# Fitting a nanobody to a NifU family protein

The target is a bacterial NifU family protein, or possibly one domain of it. The site is a mostly helical surface beside a short loop, with charged and hydrophobic side chains close together.

Target sequence: MTNDPLTITDAADASETTDTESDSEVTFEPIDLDTLNETIEYIRPALQSDGGDMVLLGANEGKVTIQLVGACGGCPMSTMTLTAGIERILRDRVPGVNEVIAV

Starting nanobody sequence: QVQLVESGGGVVQPGRSLRLSCAASGFTSDLIIEGWYRQAPGKQRELVASINDVFGTINYADSVKGRFTISRDNSKNTMYLQMNSLKPEDTAVYYCATKVYEDGETVQYWGQGTQVTVSS

Folding the sequences together gives this model.
């Protein structure tokens, strides 16, 4: 009846705790939302300087979804090029980010 | 804590060239934008040229495009403005400026300015 926390074998029954412990720790890291928001605020003035902006739409399971808005004044960069640059920065600075999708 | 010091201004005849330098000290790792601005007597300060440090793009005001070139020497932490084919309307005080992300905020630093006078 005692729920033994972490070192017991009684969970060896049909309990979900026995055989997969290491996999969950290796495969997924949640996106660090505080760092994500701070990094977006670092990026935003650079987008605004070129006549653009971005809106964070979501962050889930390693995927950050953004919307690029406005006009890039004298900047020739396409949405694809901007998204790739933003993705590189977010992957470098924000734990848990694996890709960025622009809609 | 970034300090910016401009140099290279002076009095020149139309059609001549000058190169301005902006030496920075008190480094920060999160540069956003660096650039040159100018203010002529009785006018608002205007952007002349900028480097977007986040995306690596360069912008010029239409009035100087093709004549002015902004560049940076990372080994000396110095930004330059090469000004060719100078015109009397380029007469102004030129300022370098740097926008940085610092402690959760965007902060802009300015130099003291250097005078450029283009006259016959």

All structures and binding outcomes here are computed, not measured. Numbering runs sequentially along each chain instead of following an antibody scheme. Each candidate makes substitutions in the incumbent, the best binder so far, within its binding loops CDR1, CDR2 and CDR3.

## The helical face around target A46 and E38

Q: Candidate 1 changes I to N at position 32, N to D at position 52 and F to Y at position 55. Binder I32, in CDR1, rests on target Y42, P45 and A46. In CDR2, N52 hydrogen-bonds to the target's A46 backbone, and F55 nestles among target I43, A46, L47, L82, G85 and I86. Should it bind worse than the start?

A: Yes, it is predicted to bind far worse, and has no reliable pose. Added polarity against a hydrophobic surface is a plausible cause, though no single substitution can be blamed.

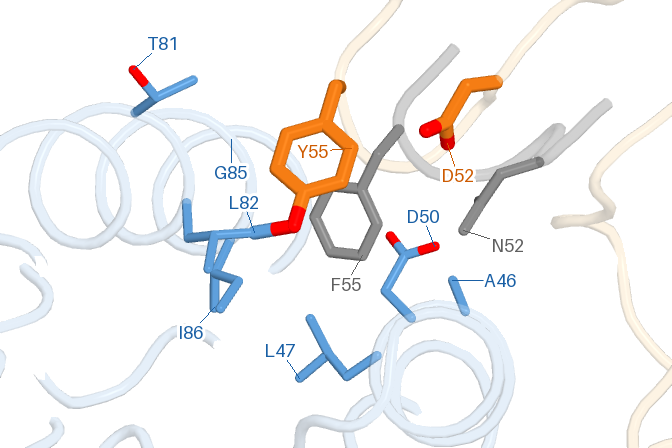
F to Y at position 55 and N to D at position 52 near target A46, L47 and D50, with old side chains gray, new ones orange and target residues blue. Only one of the repeated predictions is pictured each time, with dashes for its possible hydrogen bonds; the description keeps to bonds found in a majority of the models.

Q: Candidate 2 changes V to I at position 54 and G to P at position 104. Binder V54 contacts target Y42 and A46, while G104, in CDR3, grazes target E38. Does the target gain a stronger partner?

A: No, a far weaker one is predicted, and its placement is uncertain. Proline may restrict the shape of CDR3, but its effect is not isolated.

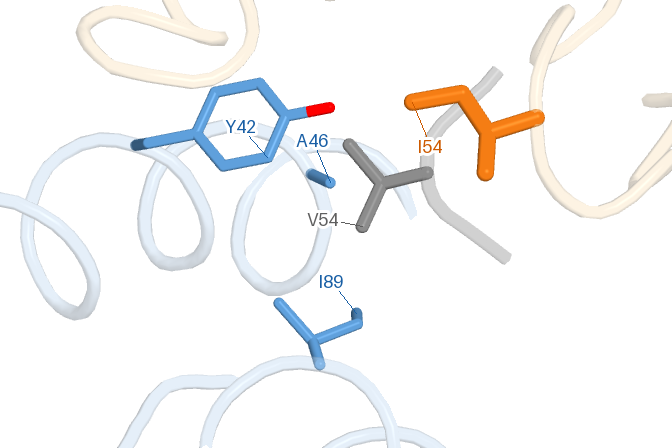
V to I at position 54, laid onto the earlier design's pose, with target Y42, A46 and I89.

Q: Candidate 3 changes G to R at position 104, where glycine only brushes target E38. Where does it stand against the incumbent?

A: Ahead in predicted binding, so it becomes the incumbent. Binder R104 lies against target E38 and forms a salt bridge with it, while the backbone of binder L31 gains a hydrogen bond to target Y42. A long, positive side chain probably reaches an acidic surface that glycine cannot.

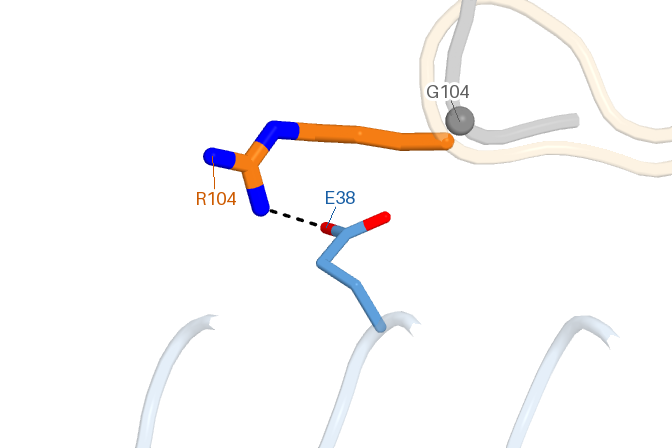
G to R at position 104 beside target E38.

## CDR1 and target Y42, S49 and R93

Q: Candidate 4 changes D to V at position 30. The aspartate leans on target Y42 and forms a salt bridge with target R93. Would this mature affinity?

A: No, predicted affinity erodes sharply, and no dependable pose emerges. Valine is branched and nonpolar, so it likely leaves target R93 without a polar partner.

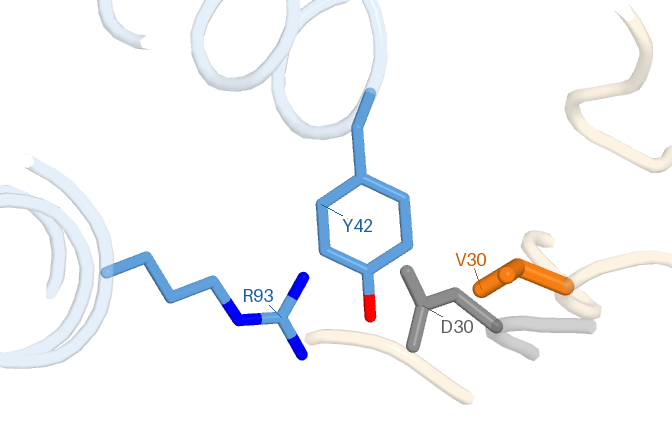
D to V at position 30 with target Y42 and R93.

Q: Candidate 5 changes L to V at position 31 and I to L at position 33. Binder L31 bonds through its backbone to target Y42, and I33 skims target P45 and S49. Is this pair affinity-maturing?

A: No, predicted affinity stays about flat, and the incumbent remains. Binder V31 only grazes target Y42, while L33 settles against target S49. These positions seem to tolerate this exchange of similar hydrophobic residues.

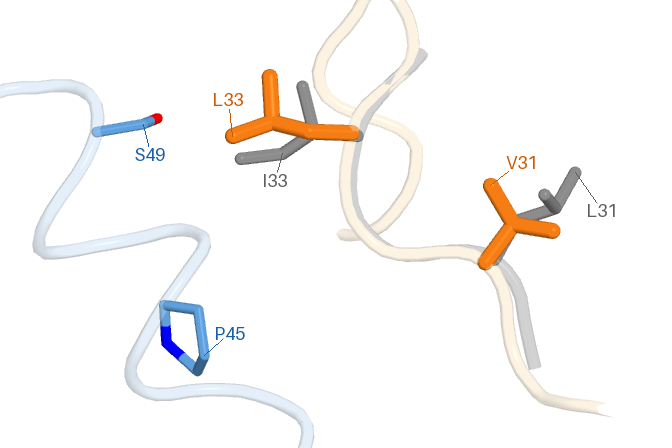
I to L at position 33 and L to V at position 31 with target P45 and S49.

Q: Candidate 6 changes D to N at position 30 and R to G at position 104, replacing the salt-bridge partners of target R93 and E38 respectively. True or false: it would outperform the incumbent?

A: False, the two roughly tie in the prediction, so the incumbent stays. Binder N30 keeps the contact with target Y42 and hydrogen-bonds to R93, suggesting that a neutral polar group suffices. Glycine hardly reaches target E38, but binder N52 and T57 gain hydrogen bonds to target D50, which may compensate.

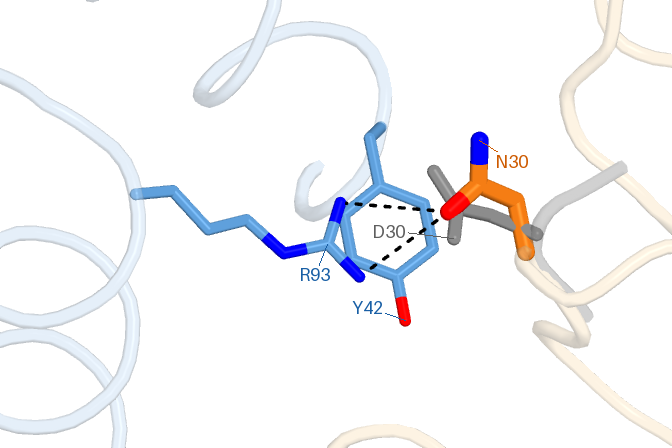
D to N at position 30 with target Y42 and R93.

## CDR2 and the surroundings of target D50

Q: Candidate 7 changes D to N at position 30, V to I at position 54 and T to S at position 57. Binder D30 meets target Y42 and R93, V54 meets target Y42 and A46, and T57 rests on target M77. Should it bind worse than the incumbent?

A: No, it is predicted to bind better, and all three substitutions carry forward. Binder N30 hydrogen-bonds to target R93, I54 keeps valine's partners, and binder S57 and N52 hydrogen-bond to target D50. Fuller packing and the added polar contacts may both help, but their shares are unknown.

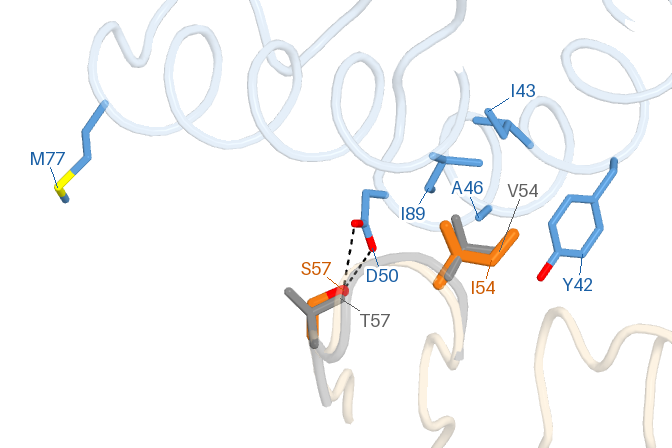
V to I at position 54 and T to S at position 57 with target Y42, A46, D50 and M77.

Q: Candidate 8 changes I to L at position 33 and F to H at position 55. Binder I33 touches target S49, and F55 sits among target I43, A46, L47, L82 and I86. Does this make a stronger partner?

A: No, a much weaker one is predicted, with no trustworthy pose. Since candidate 5 tolerates leucine at position 33, suspicion falls on the polar histidine in a hydrophobic pocket.

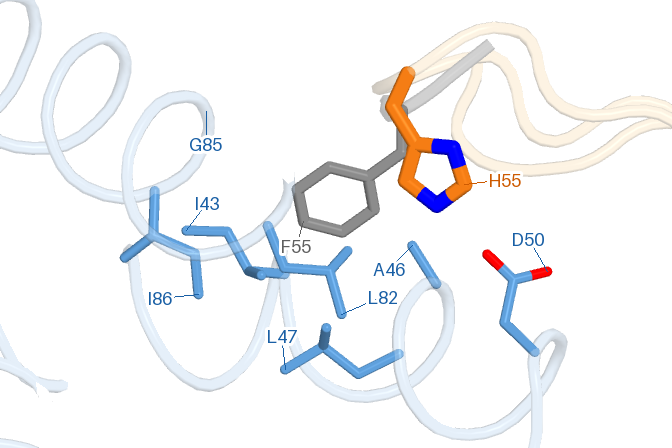
F to H at position 55, laid onto the earlier design's pose, with target I43, L47, L82 and I86.

Q: Candidate 9 changes S to Y at position 57 and Y to R at position 101. Binder S57 hydrogen-bonds to target D50, and Y101, in CDR3, lies against target E41 and Y42. Where does it stand?

A: Ahead in predicted binding, and it takes over as incumbent. Binder Y57 keeps the bond to target D50 and spreads across the target loop at C75, P76 and M77. Binder R101 retains its predecessor's contacts and adds a salt bridge to target E38. Binder F55 also reaches target M77, although I33 leaves target S49 and N52 loses its packing against target A46 and its bond to D50. Wider coverage and better charge matching plausibly outweigh those losses.

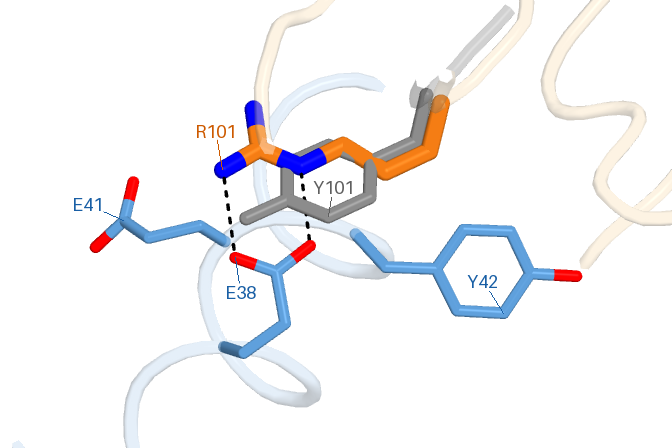
Y to R at position 101 with target E38, E41 and Y42.

Q: Candidate 10 changes F to L at position 55, Y to P at position 57 and T to R at position 106. Binder F55 occupies the pocket, Y57 spans target D50 and the loop, and T106 brushes target E41 and P45. Does this raise, lower or preserve binding?

A: It greatly lowers predicted binding and leaves the pose unresolved. Removing both aromatic rings may strip away much of CDR2's grip, though the arginine could also contribute.

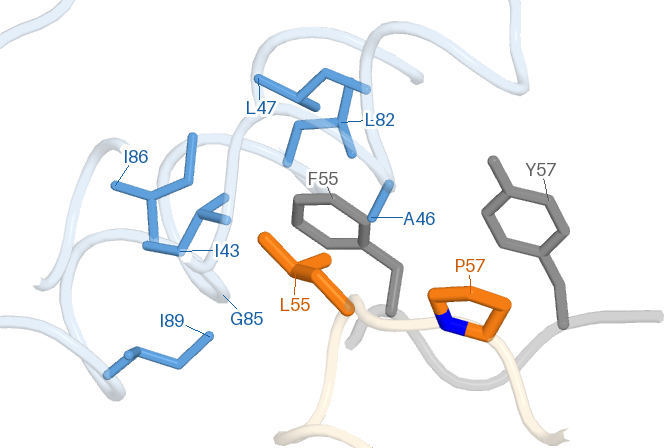
F to L at position 55 and Y to P at position 57 with target I43, L47, L82 and I86.

## Target Y42 and the neighboring pocket

Q: Candidate 11 changes N to D at position 30, where asparagine hydrogen-bonds to target R93. Would this count as affinity maturation?

A: No, modelled affinity is about unchanged, and the incumbent keeps N30. Aspartate contacts target Y42 and restores the salt bridge to R93. Polar pairing apparently matters more here than charge.

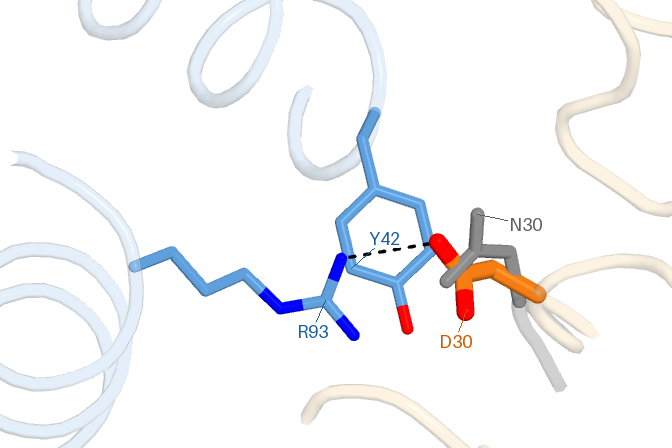
N to D at position 30 with target Y42 and R93.

Q: Candidate 12 changes I to F at position 32 and F to M at position 55. Binder I32 covers target Y42, P45 and A46, and F55 sits in the pocket. True or false: it would outperform the incumbent?

A: False, it is predicted to underperform badly, with no settled placement. Both replacements are hydrophobic, which suggests that shape also matters at one or both positions.

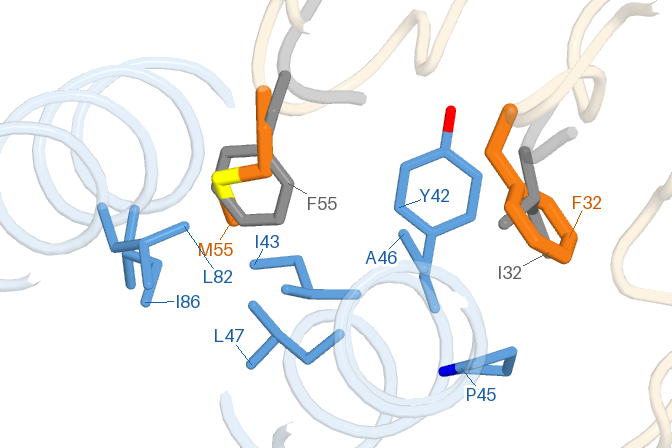
F to M at position 55 and I to F at position 32 with target Y42, P45, L47 and I86.

Q: Candidate 13 changes F to L at position 55 and R to G at position 104. Binder F55 holds the pocket, while R104 now lies along target E38 and forms a salt bridge with target D34. Should it bind worse?

A: Yes, far worse by prediction, and the pose shifts. Leucine retains only target A46 and L47, and glycine makes no lasting contact. CDR1 loses its hydrogen bonds to target R93 and Y42, and binder I32 slips off Y42. Binder I33 and Y57 pick up target S49 and L82 respectively. An underfilled pocket may let the binder slide, perhaps aided by the lost salt bridge.

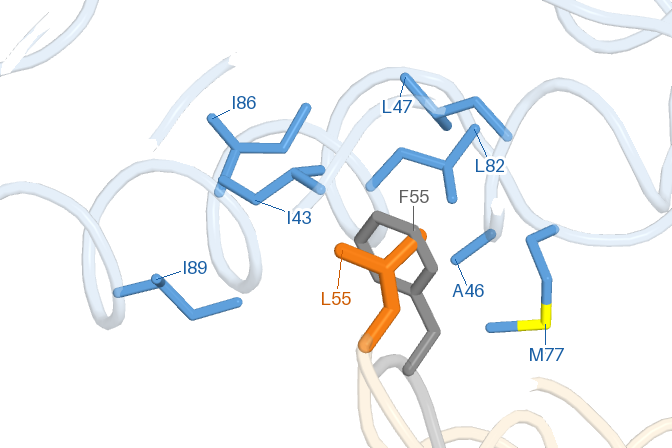
F to L at position 55 with target I43, A46, L47, M77, L82 and I86.

Q: Candidate 14 changes I to K at position 32 and R to D at position 104. Binder I32 rests on target Y42, P45 and A46, and R104 engages target D34 and E38. Is the result a stronger partner?

A: No, a far weaker one is expected, and its pose is unreliable. Lysine may bury a charge on a hydrophobic patch, and aspartate may repel the acidic helix.

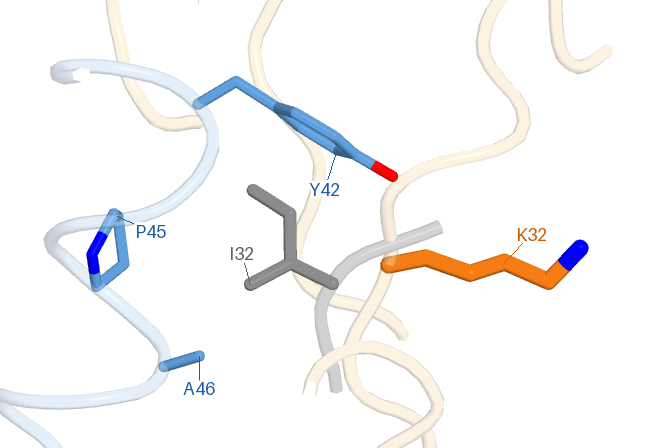
I to K at position 32, laid onto the earlier design's pose, with target Y42, P45 and A46.

Q: Candidate 15 changes only F to H at position 55, where phenylalanine contacts target I43, A46, L47, M77, L82 and I86. How does it stand against the incumbent?

A: Far behind in predicted binding, without a credible pose. This substitution alone accounts for the drop. Histidine is aromatic too, but its smaller, polar ring probably suits the hydrophobic lining poorly.

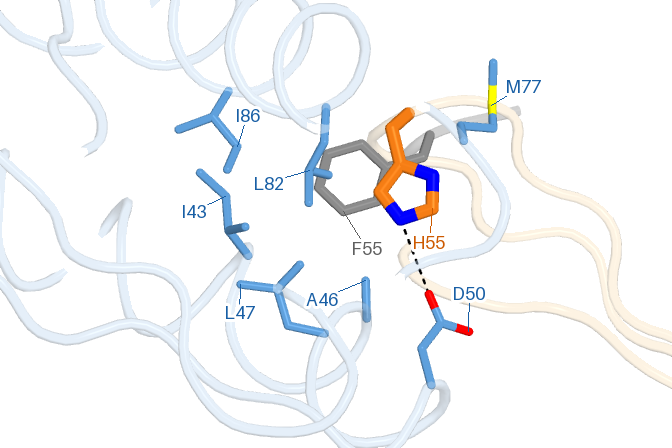
F to H at position 55 with target I43, L47, M77, L82 and I86.

## CDR3 and the helix from target E38 to D50

Q: Candidate 16 changes I to P at position 32 and K to Y at position 99. Binder I32 contacts target Y42, P45 and A46, while K99 just reaches target P45. Is binding raised, lowered or preserved?

A: Predicted binding is lowered steeply, and the binder cannot be placed reliably. Proline may distort CDR1, but there are no modelled contacts to separate its effect from tyrosine's.

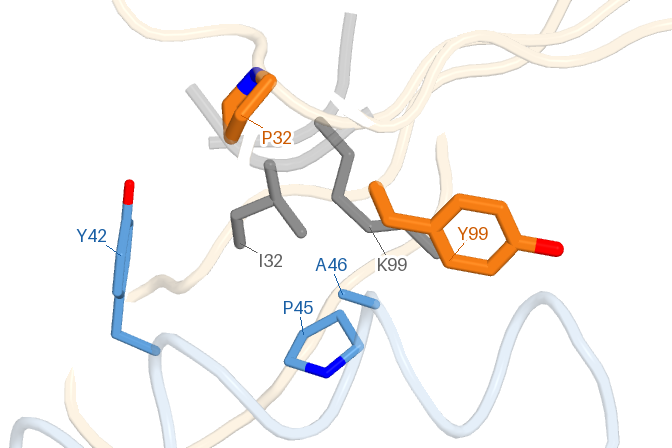
I to P at position 32 and K to Y at position 99 with target Y42, P45 and A46.

Q: Candidate 17 changes N to R at position 59 and R to N at position 101. Binder N59, in CDR2, hydrogen-bonds to target D50, while R101 pairs with target E38 and lies against E41 and Y42. Would this mature affinity?

A: No, computed affinity erodes heavily. Binder R59 forms a salt bridge with target D50, but N101 touches only target Y42. Binder R104 switches its salt bridge from target D34 to E38, and L31 loses its backbone bond to target Y42. The losses around CDR3 may outweigh the new pairing, though neither substitution is tested alone.

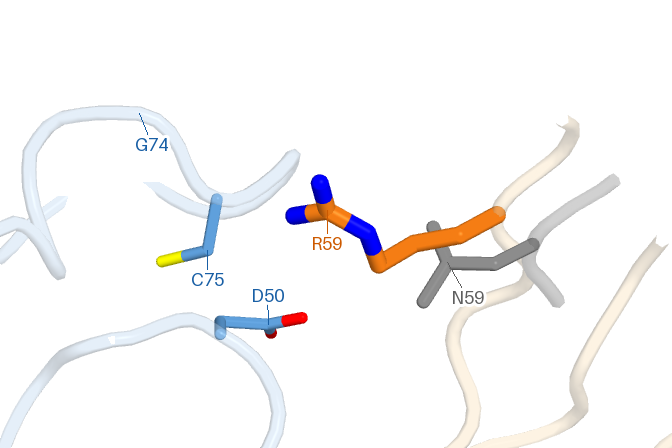
N to R at position 59 with target D50, G74 and C75.

## The whole interface

The best design is candidate 9, predicted to bind far better than the start. It carries N30, I54, Y57, R101 and R104.

Its sequence: QVQLVESGGGVVQPGRSLRLSCAASGFTSNLIIEGWYRQAPGKQRELVASINDIFGYINYADSVKGRFTISRDNSKNTMYLQMNSLKPEDTAVYYCATKVREDRETVQYWGQGTQVTVSS

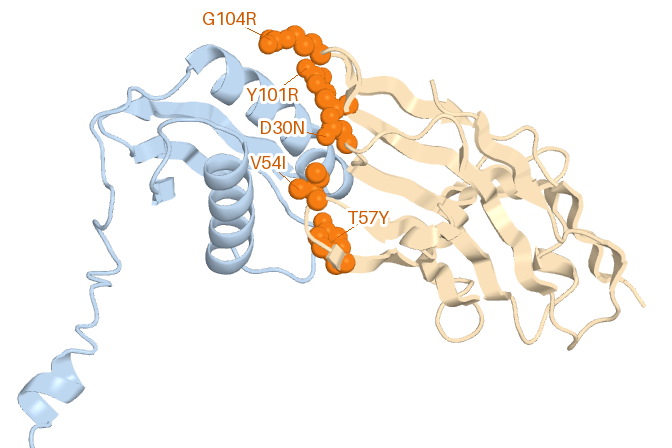
The final complex, with the target pale blue, the binder pale orange and side chains that differ from the start as orange spheres.

The predictions favor a hydrophobic center, with phenylalanine at binder position 55 filling the pocket and isoleucines at 32 and 54 against target Y42 and A46. The evidence is firmest for F55, since the other two change only alongside further substitutions.

Around that center, they favor asparagine or aspartate at position 30 facing target R93, tyrosine at 57 spanning target D50 and the loop, and arginines at 101 and 104 facing target E38 and D34. The best design also keeps asparagines at 52 and 59, bonded to the target's A46 backbone and to D50.

They disfavor valine at position 30 and histidine at 55. Every combination that replaces binder I32 or F55, or puts proline at 57 or proline or aspartate at 104, is also predicted to bind far worse.